A lone tyrosine sits among the leucines, methionines and phenylalanines of the binding site on our target, a eukaryotic EF-hand domain-containing protein.

Target sequence: MGNKSSLLLQEEEIAQIQDETGFTPNQIERLYSRFTSLYRSDCGTLSREDFLRIPELAINTLGERIVNAFFNDGSGIDRVNFRQFMQVLARFRPIKKSKDNTLNSREQKLKFAFKMYDLDNDDMISRDELLAVLHMMVGANISEEQLTSIAERTILEADQNGDQTISFEEFCKALDRTDVEQKMSIRFLS

Starting minibinder, 63 residues: MKTTLERLYEIGNSEEYSAEIVEELLESDSDDIAAKFFDYFINFLMALFDYDLEEFLEEEEEE

Predicted complex (target, then binder):
Amino acid sequence: MGNKSSLLLQEEEIAQIQDETGFTPNQIERLYSRFTSLYRSDCGTLSREDFLRIPELAINTLGERIVNAFFNDGSGIDRVNFRQFMQVLARFRPIKKSKDNTLNSREQKLKFAFKMYDLDNDDMISRDELLAVLHMMVGANISEEQLTSIAERTILEADQNGDQTISFEEFCKALDRTDVEQKMSIRFLS
Amino acid sequence: MKTTLERLYEIGNSEEYSAEIVEELLESDSDDIAAKFFDYFINFLMALFDYDLEEFLEEEEEE
């Protein structure tokens, strides 16, 4: 009988998280076990430092940006509880046509991807932010002139209002024909 | 089992992969480059993010 994690997570909390996210109680219990494995103190919440002690995130070129997604609700909160953790993960659940896909909608998936570019949280993607992402995606042996050309041409194409940045609407328009629902779904979260 | 470090090493040290991405983007028409760039980023994000999520969230495999 594995009662340790269930003693810390109430049935009412499980039901609420299930209602909000669509995860099954079994998935919630399993993910709670992983969540509790990360914190070093008895506080029941995670800091950015707790996340970044995960070796896989510490060495990931996008690791800091992935971690920031767990805190990026605009409230200035510096700790994440289990419910908030689950709400972020819910965005990557596959779309179910017969279900309410509130947290995992195309729009929510696109917002997550957009936030990975938006280093300054100004709701716009600049040339320099595109260039930074290009550097994360490609090796150091690629010409800076080529990368700059790609970034500038991307802005030129996507920027419909002439402000030399890419808004969320322009970002979504560019991905109009991309199957984001399928591409940003993680099957084991089904 | 490959670690996250081993997988990132394979991706980041693949000169062929980096060159393919850059070549395709440079060869794109002026009305197609943004879609390709954002699509490549989504692929890159999900390859790294899915791996990190799976490692962190990995449940015991049932045989």

No binding experiment backs what follows: structures and outcomes are all predictions.

The binder lays its third helix along the site, supported by its second. Each mutant carries binder substitutions made on the incumbent, the best design so far, and is compared with it.

## Mutant 1

Would Ser18Lys/Phe49Leu change predicted binding? Yes, it strengthens it, and both substitutions carry forward. In the third helix, Leu49 keeps the phenylalanine's contacts with target Ile66 and Phe92 but leaves Ile186. In the second, Lys18 stays against target Val138, giving up Ile142 and a hydrogen bond to the Gly139 backbone. Leucine may fit its hydrophobic patch more easily, though either substitution could be responsible.

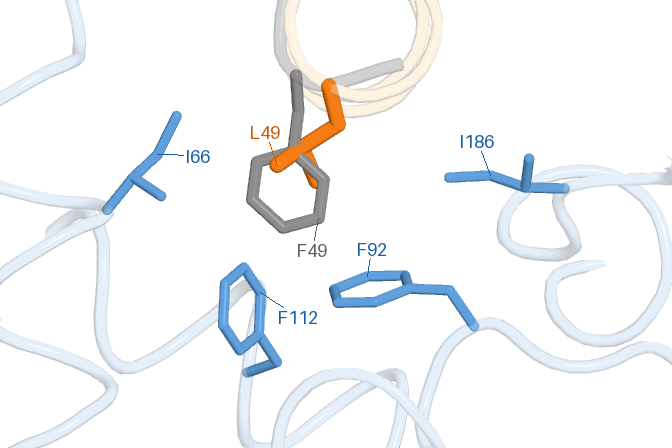
Phe49Leu, with the old side chain gray, the new one orange, and target Ile66, Phe92, Phe112 and Ile186 blue. Dashes in these pictures mark polar contacts in a single prediction; the text goes by what most predictions agree on, which may be fewer bonds.

## Mutant 2

Is Leu26Lys/Leu49Glu predicted to bind better than the incumbent, worse, or the same? Far worse, and it cannot be placed reliably. Binder Leu26 lay against target Gln146 and Ile150, and binder Leu49 against target Ile66 and Phe92. Burying charges on these largely nonpolar surfaces is probably costly.

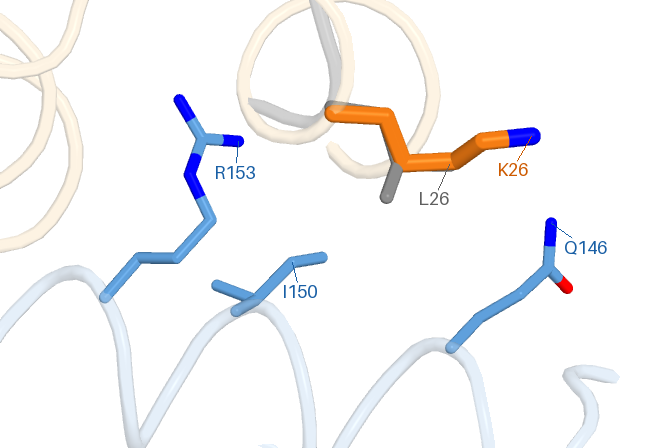
Leu26Lys beside target Gln146, Ile150 and Arg153.

## Mutant 3

Good or bad for modelled binding: Ile21Thr/Phe38Asn? Very bad, with no dependable bound structure. Binder Ile21 touched target Val138, while binder Phe38 nestled among target Tyr117, Ile166, Phe171 and Leu175. A small, polar asparagine would probably leave that pocket underfilled, although the threonine may share the blame.

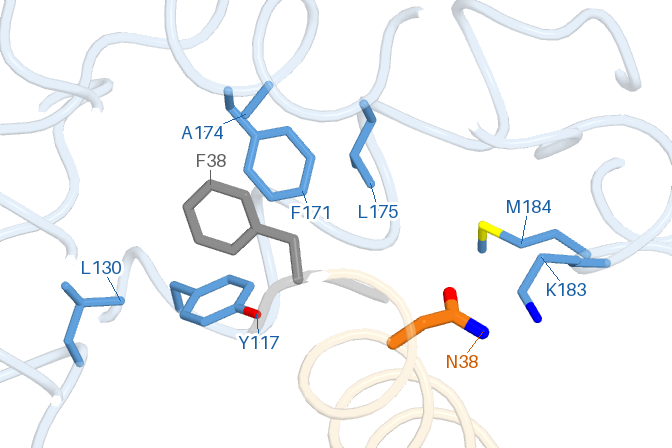
Phe38Asn, overlaid on the earlier design's pose, among target Tyr117, Phe171, Ala174 and Leu175.

## Mutant 4

Would Asp52Phe/Phe56Trp bind any differently from the incumbent? No, the prediction is essentially unchanged. Late in the third helix, Phe52 trades aspartate's hydrogen bond to target Asn60 for contact with Ile54 and Leu57. Binder Trp56 retains target Arg34, Leu38 and Phe85 but loses Leu31 and Ile54. Gains and losses may cancel.

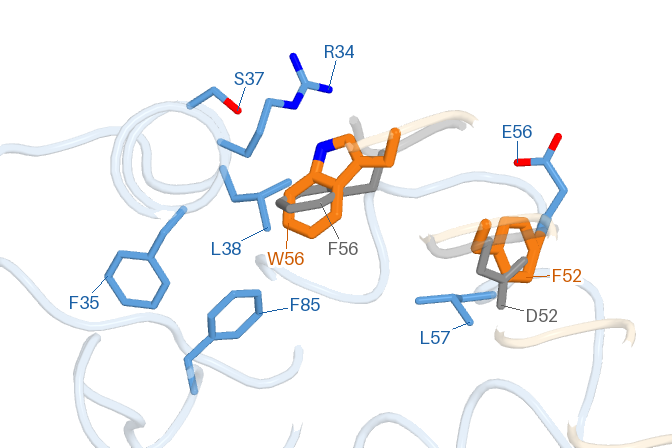
Asp52Phe/Phe56Trp with target Arg34, Leu38, Glu56, Leu57 and Phe85.

## Mutant 5

Is Ala35Glu/Asp39Thr better, worse or the same for computed binding? About the same. Where alanine only grazed the target, binder Glu35 forms a salt bridge with target Arg177 and a hydrogen bond to Thr178. Binder Thr39 also bonds to target Thr178 but forfeits the salt bridge to Lys183. Exchanging polar contacts may yield little because water competes for them.

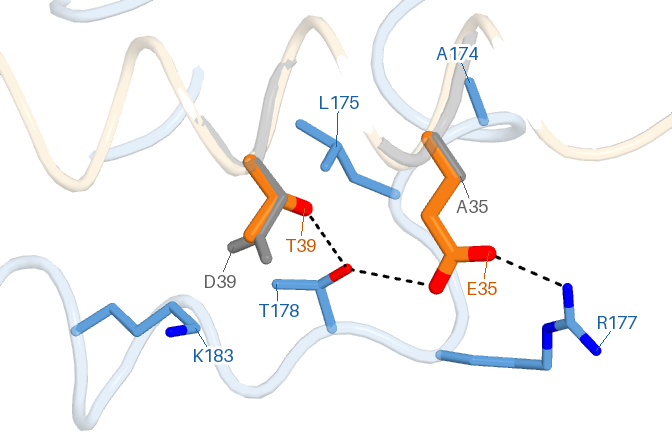
Ala35Glu/Asp39Thr near target Arg177, Thr178 and Lys183.

## Mutant 6

Good or bad for predicted affinity: Lys18Tyr/Ile42Met? Neither. Binder position 18 shifts from target Val138 to Met137. Binder Met42 keeps isoleucine's partners, target Leu175, Lys183 and Met184, and adds Val180, suggesting room for a longer nonpolar side chain.

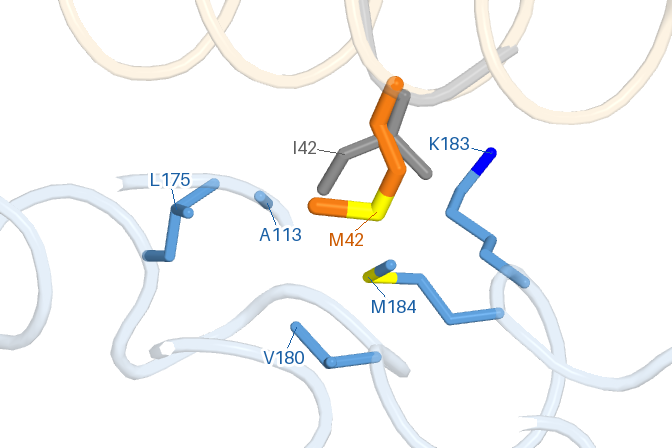
Ile42Met among target Leu175, Val180, Lys183 and Met184.

## Mutant 7

Would Phe37Gln/Met46Leu alter expected binding? Yes, it weakens it greatly, leaving no trustworthy pose. Binder Phe37 lay among target Leu130, Leu134, Met137 and Ile150, and binder Met46 against target Phe92, Met184 and Ile186. Burying glutamine's amide without hydrogen-bond partners could be costly, but its effect cannot be separated from the leucine's.

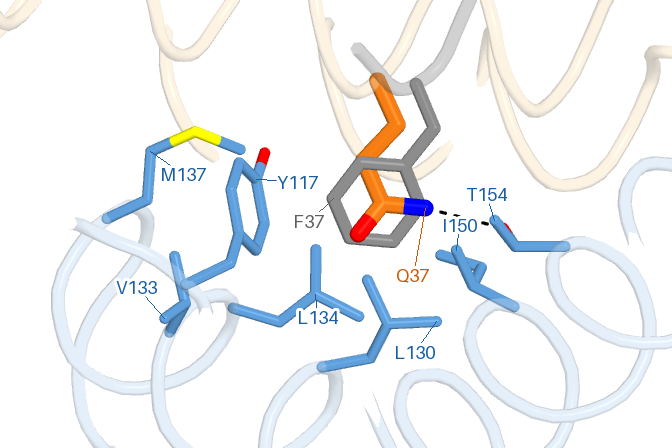
Phe37Gln among target Leu130, Leu134, Met137, Ile150 and Thr154.

## Mutant 8

Is Ser28Ala/Leu48Asn computed to bind better, worse or the same? Better, and it becomes the incumbent. In the binder's loop, Ala28 preserves the hydrogen bond to target Arg153, which uses the backbone and needs no serine hydroxyl. Binder Leu48 rested on target Asn60 and Leu62, whereas asparagine only brushes Asn60. Elsewhere, binder Tyr40 gains target Met137 and binder Leu49 gains target Ile186. Contacts at the substituted positions do not explain the improvement.

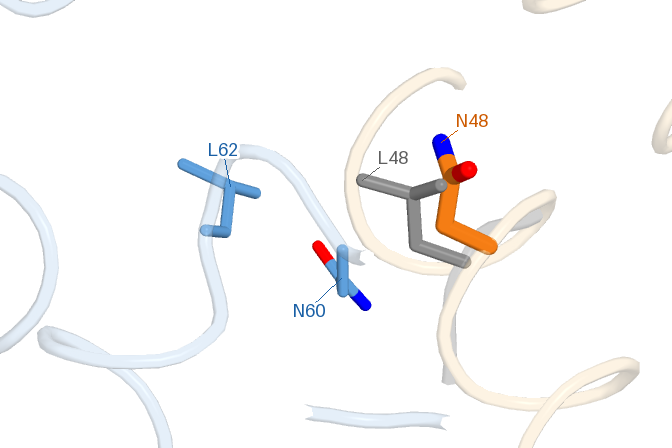
Leu48Asn beside target Asn60 and Leu62.

## Mutant 9

Good or bad for computed binding: Leu25Ile/Asp50Phe? Very bad. Binder position 25 still meets target Ile150, and position 50 still meets target Ile186, so the direct contacts reveal little. Isoleucine branches close to the backbone and may disturb the second helix, where binder Ile21 loses target Val138. The phenylalanine could also be responsible.

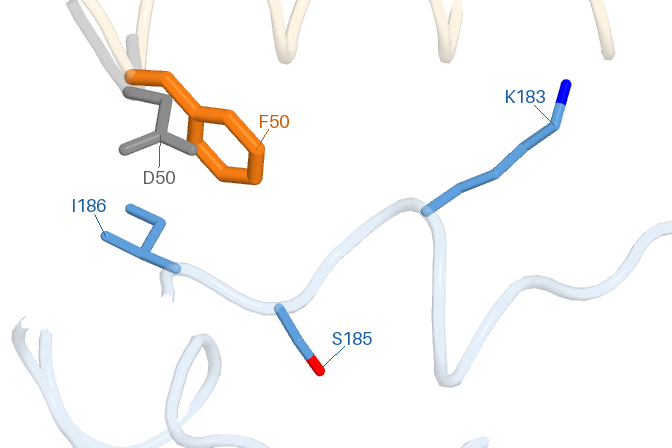
Asp50Phe near target Lys183, Ser185 and Ile186.

## Mutant 10

Would Leu25Val/Tyr40Gln hold the target any differently? Yes, much more weakly, as modelled. Binder Val25 still reaches target Ile150, but binder Gln40 keeps little of tyrosine's contact with target Met137, and binder Ile21 again loses target Val138. Thinner hydrophobic coverage is a plausible cause.

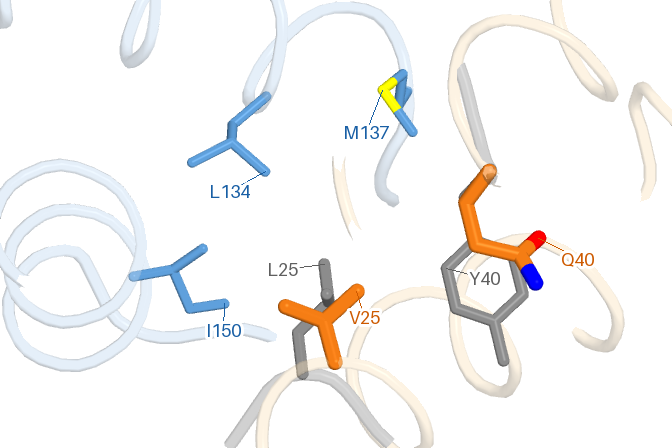
Leu25Val/Tyr40Gln with target Leu134, Met137 and Ile150.

## Mutant 11

Is Leu25Ile/Asp39Glu/Phe41Met a better, worse or equal binder? Worse, by prediction. Binder Ile25 keeps target Ile150, and binder Glu39 keeps the salt bridge to target Lys183. In the third helix, Met41 retains target Tyr117 and Met137 but loses the ring's contacts with Leu62, Met116 and Val133. That loss may matter, as may the recurring change at binder position 25.

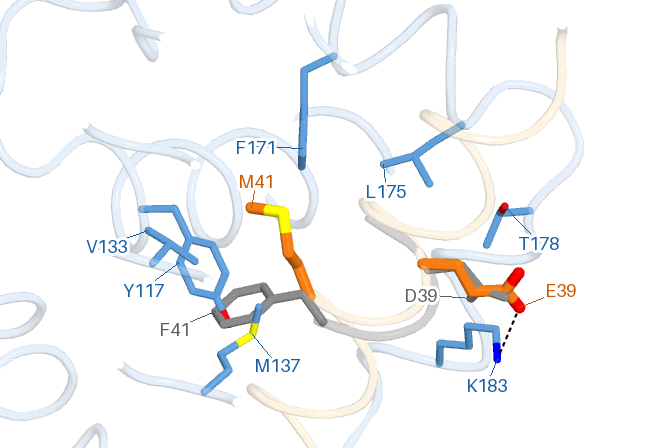
Asp39Glu/Phe41Met with target Tyr117, Val133, Met137, Thr178 and Lys183.

## Mutant 12

Good or bad for expected affinity: Lys18Glu/Leu49Met? Very bad. Binder Met49 touches target Ile66, Phe92 and Ile186, just as leucine did. Binder Glu18 keeps target Val138 and adds a hydrogen bond to the Gly139 backbone. These contacts do not explain the drop. The charge reversal or methionine's different shape may contribute, and binder Tyr40, Phe44 and Asp50 all lose some packing.

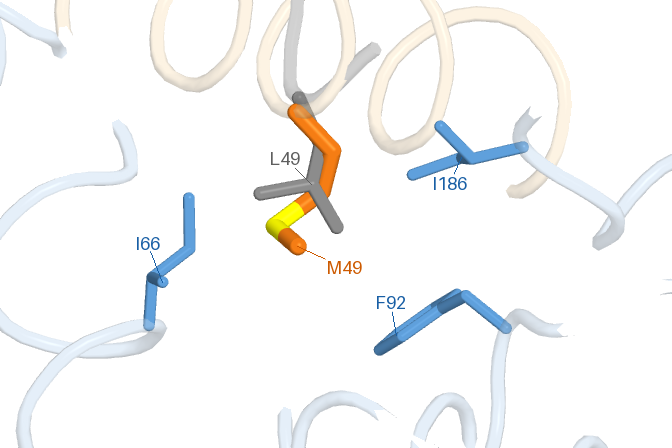
Leu49Met against target Ile66, Phe92 and Ile186.

## Mutant 13

Would Asp39Glu/Asp52Ile/Phe56Ile shift predicted binding? Yes, it binds more strongly and takes over as incumbent. Binder Ile52 removes a negative charge beside target Glu56 and adds contact with Leu57. Target Asn60 loses its hydrogen bond to the aspartate but gains one from binder Asn48. Binder Ile56 keeps target Ile54 while releasing Leu38, and binder Glu39 rests on target Thr178 and Lys183 without the former salt bridge. Relief of charge repulsion is a reasonable explanation, but no mutant isolates it.

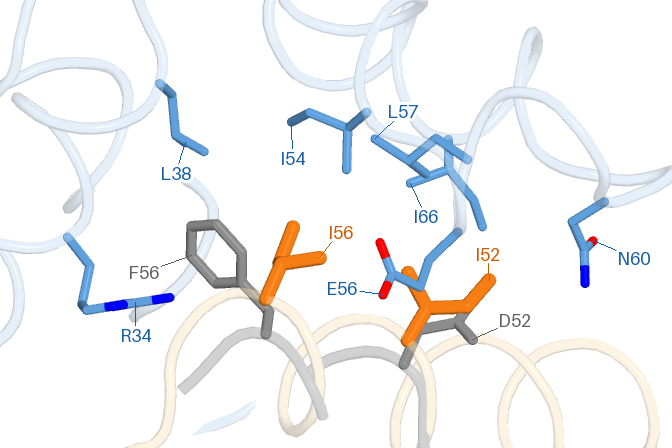
Asp52Ile/Phe56Ile with target Arg34, Ile54, Glu56, Leu57 and Asn60.

## Mutant 14

Is Asp32Thr/Asp50Glu better, worse or the same for modelled binding? About the same. Binder loop position 32 only skims target Glu157 with either side chain, and binder Glu50 preserves both aspartate's charge and its contact with target Ile186. Little changes chemically at the interface.

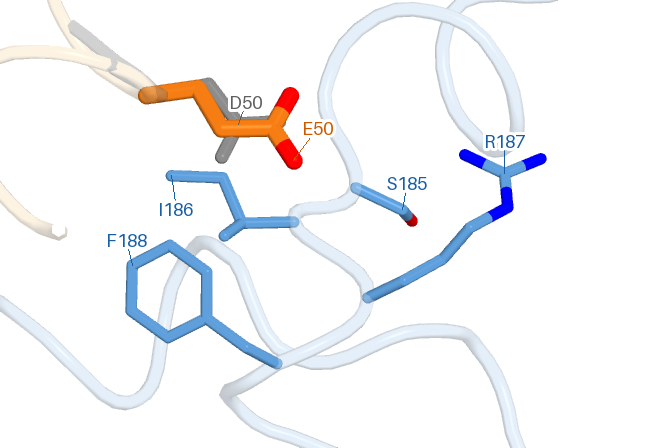
Asp50Glu beside target Ser185, Ile186, Arg187 and Phe188.

## Mutant 15

Good or bad for predicted binding: Phe37Ser/Asn43Asp/Asp50Glu? Neither. Binder Ser37 scarcely reaches target Tyr117, Leu130, Leu134 and Thr154, which the ring pressed against. Binder Asp43 turns a hydrogen bond with target Lys183 into a salt bridge, and binder Glu50 stays on target Ile186. The contacts do not explain why losing the ring is tolerated. Perhaps serine, unlike glutamine, is too short to push a polar group deep into the pocket.

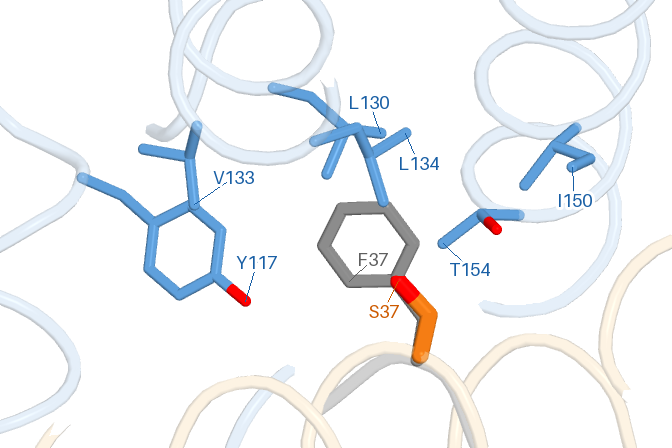
Phe37Ser among target Tyr117, Leu130, Leu134, Ile150 and Thr154.

## Mutant 16

Would Asn43Asp/Asp50Glu alone make a difference? No, computed binding is essentially the incumbent's. Binder Asp43 again replaces the hydrogen bond to target Lys183 with a salt bridge, and binder Glu50 keeps target Ile186. Since this pair is neutral, it probably was not masking a large penalty from Phe37Ser.

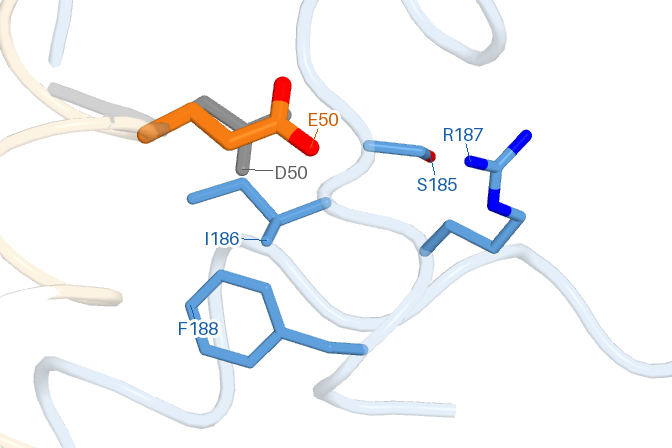
Asp50Glu with target Ser185, Ile186, Arg187 and Phe188.

## Mutant 17

Is Ile21Trp/Met46Leu expected to bind better, worse or the same? Worse. Binder Trp21 adds target Leu134 to Met137 and Val138, and binder Leu46 keeps methionine's partners, target Phe92, Met184 and Ile186. However, binder Phe37 loses target Ile150, and binder Phe44 loses target Met136. The tryptophan may crowd its neighbours, or leucine may fit less well than flexible methionine.

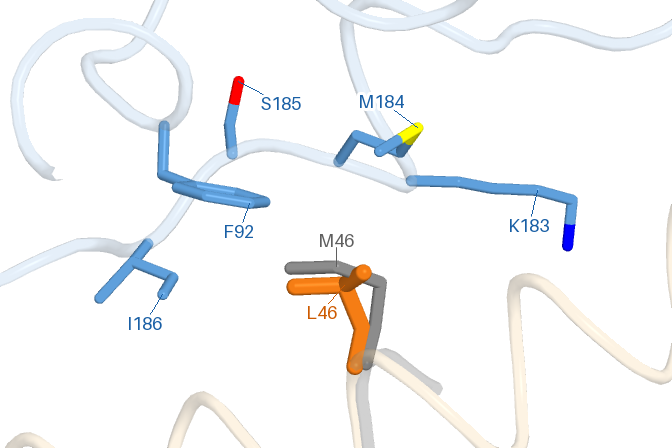
Met46Leu among target Phe92, Met184 and Ile186.

## Mutant 18

Good or bad for modelled affinity: Asp31Ser/Asp32Thr? Neither. Both binder loop positions make only glancing contact with target Glu157, before and after. They are probably too peripheral for removing their negative charges to matter.

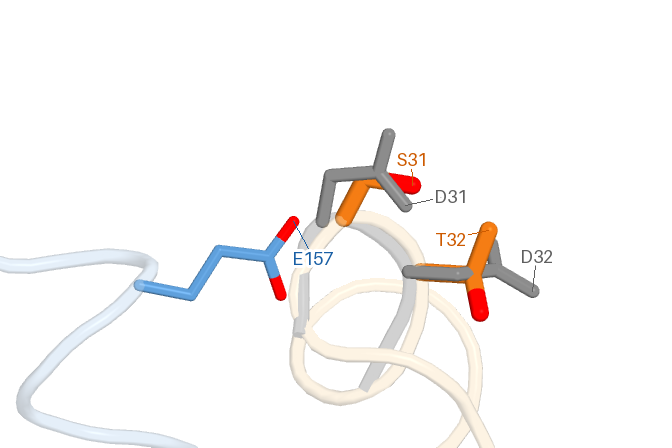
Asp31Ser/Asp32Thr near target Glu157.

## The resulting design

Mutant 13 is the overall best and is predicted to bind far better than the start. It carries Ser18Lys/Ser28Ala/Asp39Glu/Leu48Asn/Phe49Leu/Asp52Ile/Phe56Ile.

Final sequence: MKTTLERLYEIGNSEEYKAEIVEELLEADSDDIAAKFFEYFINFLMANLDYILEEILEEEEEE

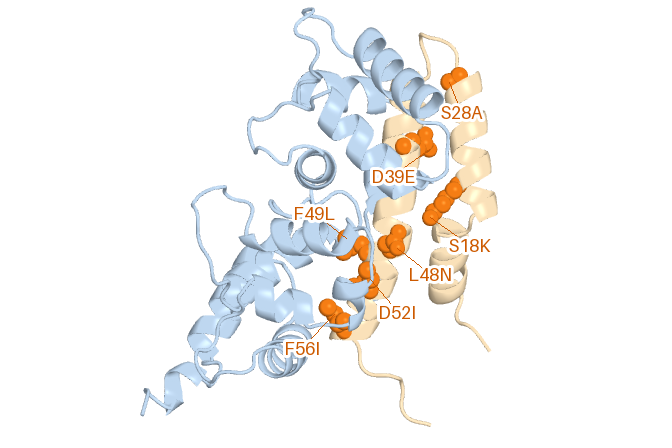
The final complex, with the target pale blue, the binder pale orange and the side chains that differ from the start as orange spheres.

## What this target wants

The predictions favor a long helix with a hydrophobic face. Binder Phe38 and Phe41 carry its aromatic contacts around target Tyr117, and binder Ile42, Phe44, Leu45, Met46 and Leu49 extend the nonpolar surface. Farther along, binder Leu53 and Leu57 cover target Leu89 and Phe188. On the second helix, the favored residues are Ile21 against target Val138, and Leu25 and Leu26 against target Ile150.

Around this core, the best predicted combination has lysine at binder position 18, asparagine at 48 to bond with target Asn60, and isoleucines at binder positions 52 and 56. Binder positions 31, 32, 35, 39 and 43 tolerate the polar replacements tried, and even the well-packed position 37 accepts serine.

The predictions argue against charge at binder positions 26 and 49, amides at 37, 38 and 40, and isoleucine or valine at 25. Bulky rings at 21 and 50, glutamate at 18, methionine at 41 or 49, and leucine at 46 are also suspect. Each warning comes from combined substitutions, so none convicts a residue alone. Overall, the predictions appear to favor well-fitted hydrophobic side chains over added bulk or extra salt bridges.